The target is a DUF3426 domain-containing protein from Pseudomonadota.

Target sequence: MFAAEPLYRALCMLLPCRSAPQQETASIGVTEVILRPLPANGLRLDAMLVNRSPAPQPLPSIRIEFTDLEGRAVAARTLAPDQYLAANTPRHLQGRQSLHLALELRDPGPEAVSYRIVSLE

Starting minibinder sequence: GYTLYYFNYEDEKGEWRRFIISITIKGKNYNLFIEPTSPKGYRIGFLGQELTKKDLKKLKKLLEKQKPQETEEDAIKQLKELAKEVIEILQ

Computed backbone of the complex, before any changes:
Amino acid sequence: MFAAEPLYRALCMLLPCRSAPQQETASIGVTEVILRPLPANGLRLDAMLVNRSPAPQPLPSIRIEFTDLEGRAVAARTLAPDQYLAANTPRHLQGRQSLHLALELRDPGPEAVSYRIVSLE
Amino acid sequence: GYTLYYFNYEDEKGEWRRFIISITIKGKNYNLFIEPTSPKGYRIGFLGQELTKKDLKKLKKLLEKQKPQETEEDAIKQLKELAKEVIEILQ
Repeated sequence: MFAAEPLYRALCMLLPCRSAPQQETASIGVTEVILRPLPANGLRLDAMLVNRSPAPQPLPSIRIEFTDLEGRAVAARTLAPDQYLAANTPRHLQGRQSLHLALELRDPGPEAVSYRIVSLE
Repeated sequence: GYTLYYFNYEDEKGEWRRFIISITIKGKNYNLFIEPTSPKGYRIGFLGQELTKKDLKKLKKLLEKQKPQETEEDAIKQLKELAKEVIEILQ
């Protein structure tokens, strides 16, 4: 009686299907990114790491990539939690919580004109 | 929409990225700044978030038109005018 999954699949192929998201694989996202040049060839990065899951999640490594005017990669940095967290900070983010990420980086040089930051899971 | 922030660093060591216009457009961050050139003068630098290939082509043309200025005051004027053009491209 309730083994109607094949029927539902057929109906979804023929008609617009409407299903509420039941569960999404949770991940920690990087949002509200601001990269600010500093004196002495430095960069300051501020961002928010956001756990969109109700469950606790481990904090990820963070990758920052720089490209030039031609779209070629000129520099990249990957930082593990031990490199961006203060000492004795928990290595996980509770459900639906946010963490302010603050980094100081060496400037990749004047050829870099574009940057991108992502979490690595 | 967009928002602008202005930063001017005052450092006893005479830093070269002294005036910065930071722009937020559609949740992305873009920076324009002046930096000294050797032996004298100032040029414009740029660093933006997730520029597309289309944006890069437009920005390349725009940035290549910018000539170094001899004084900081003139470079700041140039930077402010450039910020308006960058906003038009990216908005």

All structures and outcomes here are computed predictions, and real binding may differ.

Problem: Should we expect G48Q + L51M + L56M to boost binding?

Solution: No, expect a steep decline. In the parent sequence, G48 on the binder's fourth strand pairs backbones with target V113 and Y115, loop residue L51 holds target S114, and L56 on the first helix rests against target L69. The mutant cannot be placed reliably, so no single change can be blamed.

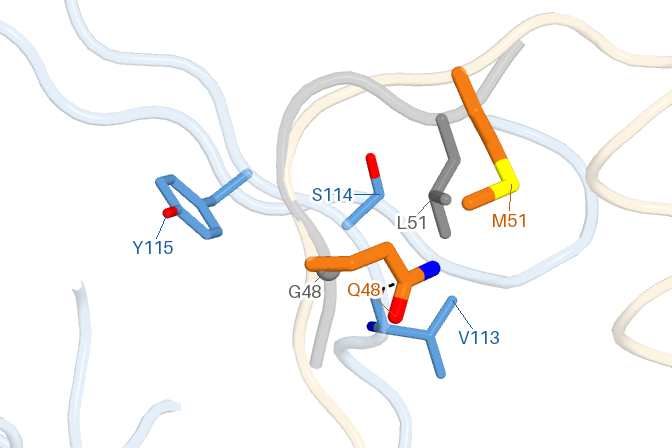
G48Q + L51M by target V113, S114 and Y115, with old side chains gray, new ones orange and target residues blue. In every panel, a dashed line is a polar contact in that particular model; the discussion ignores those that don't recur across predictions.

Problem: What does F46M + E50M + L51Q do to the interaction?

Solution: It is predicted to loosen it greatly. M46 gains contact with target V113, and M50 keeps the backbone bonds to target Y115. But Q51 loses its hydrogen bond to target S114 and only grazes it, while contacts with target R36 and P37 fall away elsewhere. Leucine may anchor this loop better than polar glutamine.

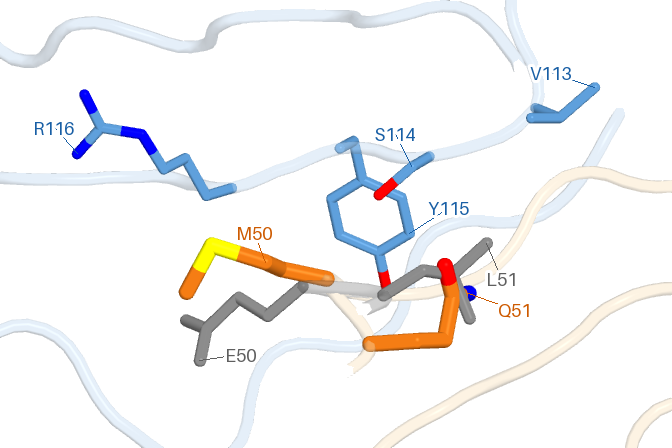
E50M + L51Q by target V113, S114, Y115 and R116.

Problem: Is L47W + K60H expected to increase affinity?

Solution: No, a decrease is expected. On the fourth strand, L47 nestles among target L35, L43, F66 and V113 to Y115. Tryptophan leaves F66 and V113 and reaches toward target P37 and D107, perhaps being too bulky for the hollow. On the helix, H60 also gives up the salt bridge to target E70.

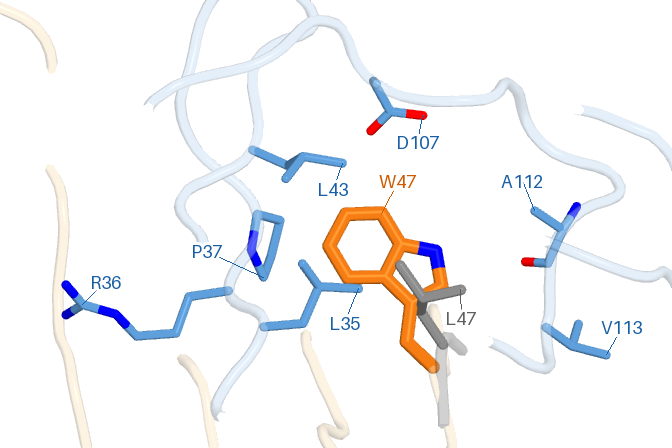
L47W by target L35, P37, L43, D107 and V113.

Problem: Should E50D boost binding?

Solution: Yes, a boost is likely. The shorter acid keeps the loop's backbone bonds to target Y115 and stops leaning on target R116, which does not explain the gain. This mutant becomes the parent sequence.

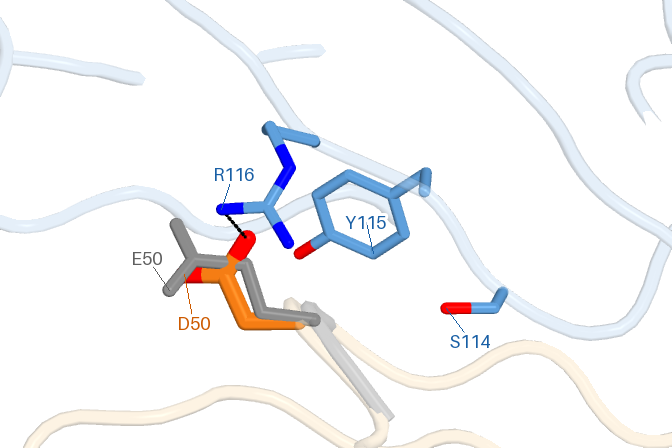
E50D by target S114, Y115 and R116.

Problem: Say what F46W does to the interaction.

Solution: It loosens it, by prediction. Either ring touches target V113 from the fourth strand, but binder K60 loses contact with target L69. The larger ring may nudge the helix away.

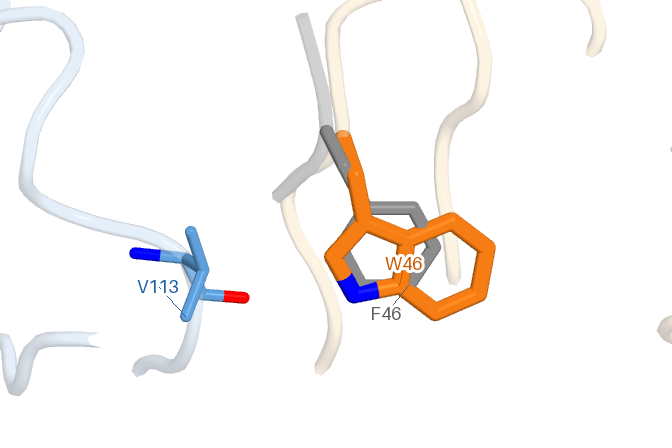
F46W by target V113.

Problem: Is F33N + E35R + G48A expected to raise affinity?

Solution: No, a drop is expected. On the third strand, R35 gains a salt bridge to target D107, but small, polar N33 abandons target P37, which the phenyl ring covered. A48 preserves the backbone pairing. The lost nonpolar contact may outweigh the new charge pair.

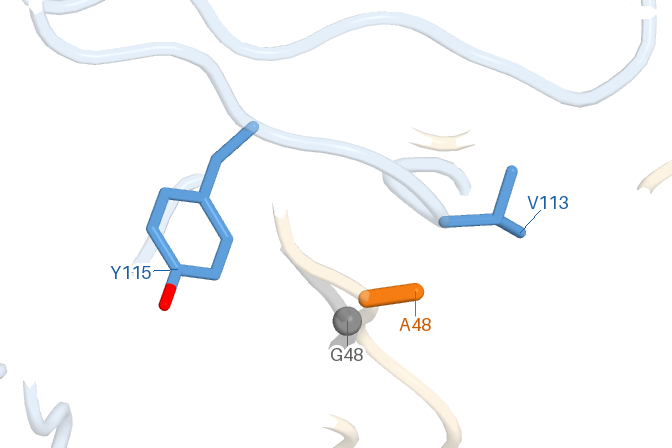
G48A by target V113 and Y115.

Problem: Should we expect N29M + G48A + Q49M to strengthen binding?

Solution: No, expect a sharp decline. From the third strand, N29 hydrogen-bonds to target Y115 and the backbone of target L35. Methionine lacks the amide for this and keeps only the contact with target I34. A48 and M49 retain their predecessors' contacts, so the missing bonds are a plausible cause.

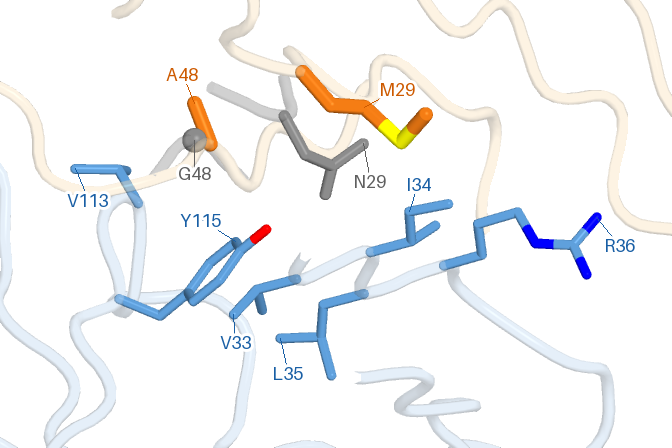
N29M + G48A by target I34, L35, V113 and Y115.

Problem: What does N31Y do to the interaction?

Solution: It is modelled to loosen it. Tyrosine lies along target L35, R36 and P37 but forfeits this third-strand position's hydrogen bond to the L35 backbone. Binder Y9 also loses its bond to R36. Added surface apparently does not repay those bonds.

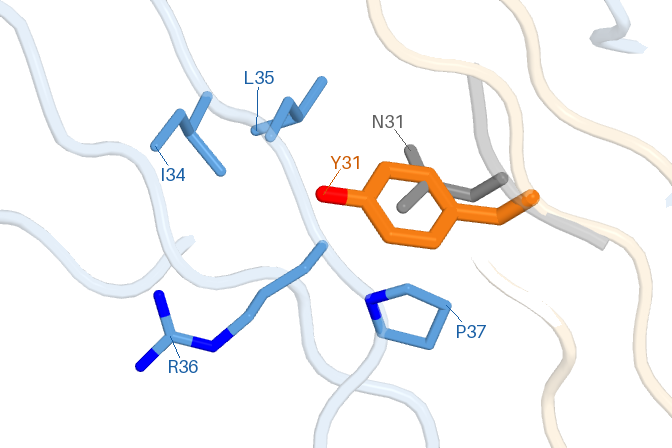
N31Y by target L35, R36 and P37.

Problem: Is F7Y + N29F + Q49G expected to increase affinity?

Solution: No, a large decrease is expected. F29 still meets target I34 but makes neither of asparagine's hydrogen bonds. G49 has no side chain to lay against target Y115, first-strand Y7 only brushes target R36, and the binder shifts position. Any of the three changes may contribute.

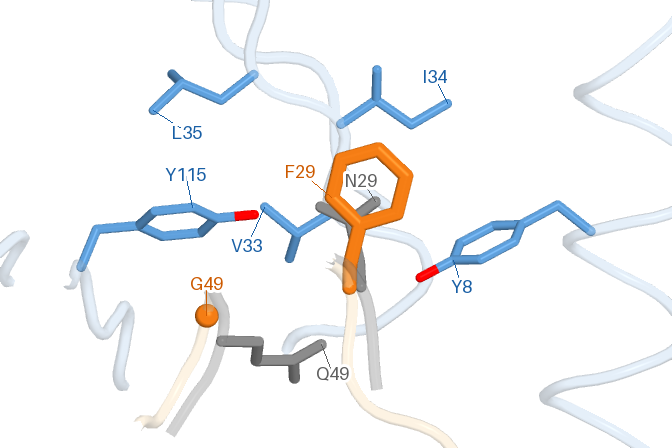
N29F + Q49G by target I34, L35 and Y115, with the old binder laid onto the new pose.

Problem: Should L56Q boost binding?

Solution: No, expect a decline. Leucine sits firmly against target L69, whereas glutamine merely skims the loop around it. The helix probably needs a side chain that can keep this nonpolar contact.

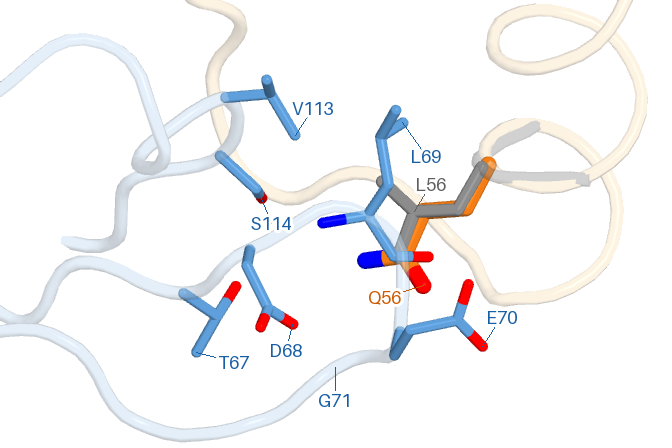
L56Q by target T67 through G71.

Problem: Say what I20V does to the interaction.

Solution: Nothing notable is predicted. Valine, one carbon smaller, still reaches target P37 from the second strand. The parent sequence keeps I20.

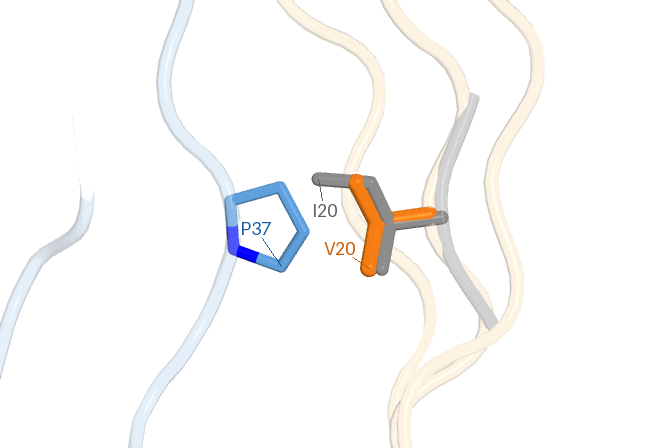
I20V by target P37.

Problem: Is R43V + D50L + L63Y expected to raise affinity?

Solution: No, a large drop is expected. In the parent sequence, fourth-strand R43 and helix residue L63 lie at the fringes, near target P110 and L69 respectively, while D50 pairs backbones with target Y115. The mutant has no dependable placement, leaving the cause unresolved.

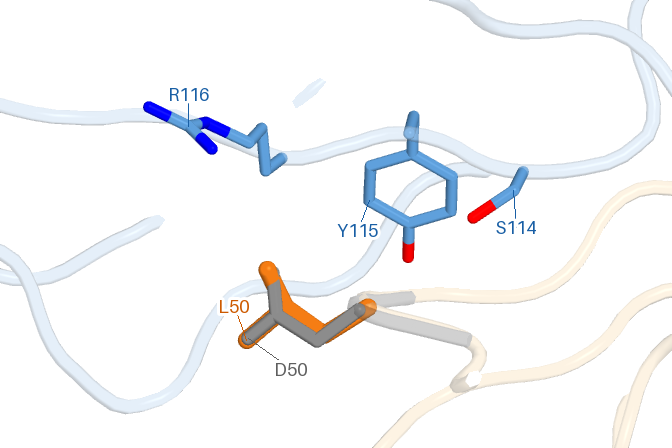
D50L by target S114, Y115 and R116.

Problem: Should we expect L47F + L63I to improve binding?

Solution: No, expect a steep decline. I63 gains contact with target L69. F47 still meets target L43 and F66 but leaves target V113 and S114, and binder N29 loses its bond to target Y115. As with tryptophan, a ring here may disturb the fit.

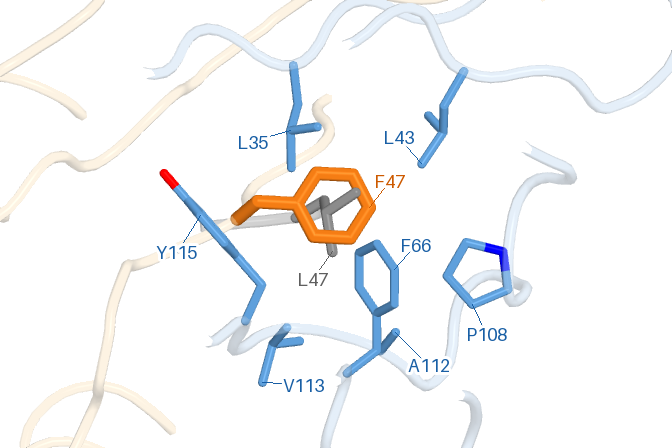
L47F by target L43, F66, V113 and Y115.

Problem: What does L47P + D50A do to the interaction?

Solution: It is predicted to loosen it severely. The parent sequence fills the hollow by target F66 with L47 and bonds to target Y115 through D50, but no trustworthy complex emerges for the mutant. Proline lacks a backbone NH and may distort the pairing strand, though D50A could also contribute.

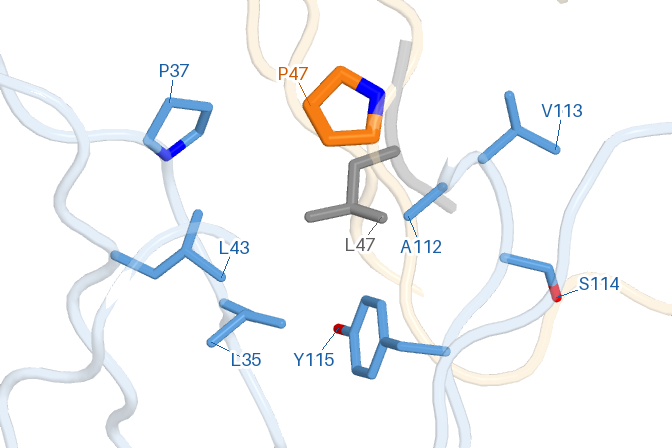
L47P by target L43, V113 and Y115, with the mutant laid onto the earlier pose.

Problem: Is K13D + I20R + L56R expected to increase affinity?

Solution: Yes, an increase is expected. R56 keeps the contact with target L69, adds a hydrogen bond to its backbone and reaches target G71. Arginine's long stem may supply what glutamine could not. R20 still touches target P37, and loop position 13 stays clear of the target. Binder Y9 and W16 settle onto P37, although Y9 loses its bond to target R36. The credit cannot be divided, and all three changes enter the parent sequence.

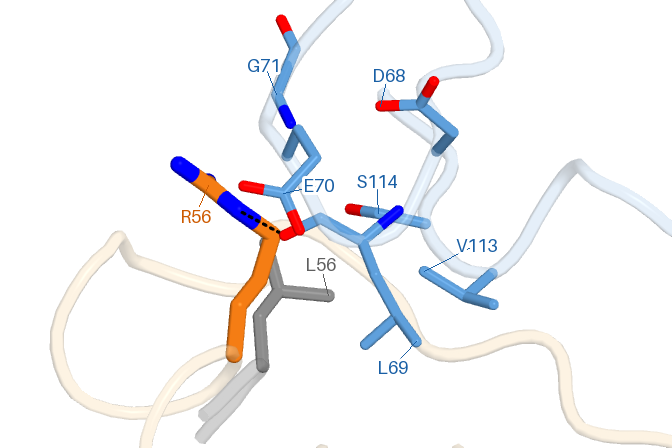
L56R by target L69, E70 and G71.

Problem: Should R20H + K54E boost binding?

Solution: Yes, a boost is likely. H20 lies against target R36 as well as P37, and a mostly neutral ring may suit that positive neighbor better than arginine does. Binder N29 regains its bond to the target L35 backbone, while binder L47 slips off target Y115. E54, on the helix, makes no lasting contact but could act indirectly. Both changes are carried forward.

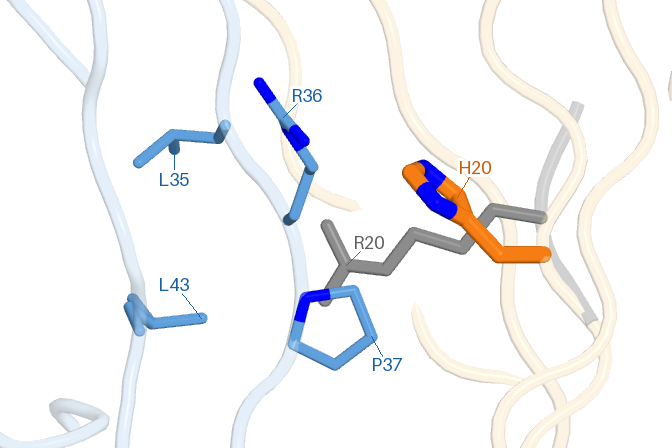
R20H by target R36 and P37.

Problem: Say what Y9A does to the interaction.

Solution: It loosens it, by prediction. Alanine on the first strand still touches target P37, so the contacts do not explain the loss, though the ring may cover more surface or support its neighbors. Y9 stays.

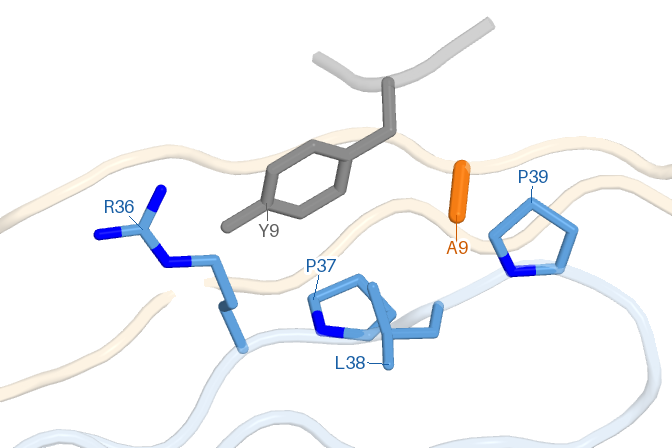
Y9A by target R36, P37, L38 and P39.

The best design carries K13D + I20H + E50D + K54E + L56R. It is predicted to be far better than the start, with a confidently modelled interface.

Final sequence: GYTLYYFNYEDEDGEWRRFHISITIKGKNYNLFIEPTSPKGYRIGFLGQDLTKEDRKKLKKLLEKQKPQETEEDAIKQLKELAKEVIEILQ

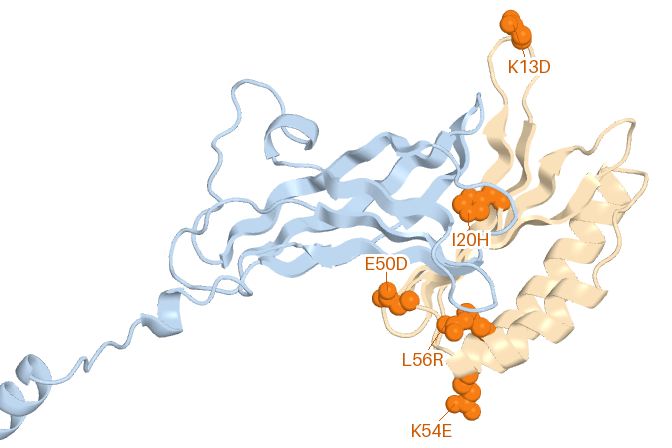
The final complex, with the target pale blue, the binder pale orange and side chains that differ from the start as orange spheres.

The predictions favor a binder that pairs backbones with target V113 to Y115 through G48, D50 and L51, with aspartate preferred over glutamate at 50. Alongside, they favor leucine at binder 47 facing target F66 and V113, phenylalanine at 46, and an amide at 29 to bond with target L35 and Y115. Target P37 is covered by binder Y9, W16, R18 and H20. At the target's L69 loop, long basic side chains fit: binder R56 bonds to the backbone, and K60 pairs with target E70.

The single changes advise against tryptophan at binder 46, tyrosine at 31, glutamine at 56 and alanine at 9. With less certainty, because they come only in combinations, the predictions also disfavor aromatic rings or proline at 47, nonpolar replacements at 29, and giving up G48 or L51.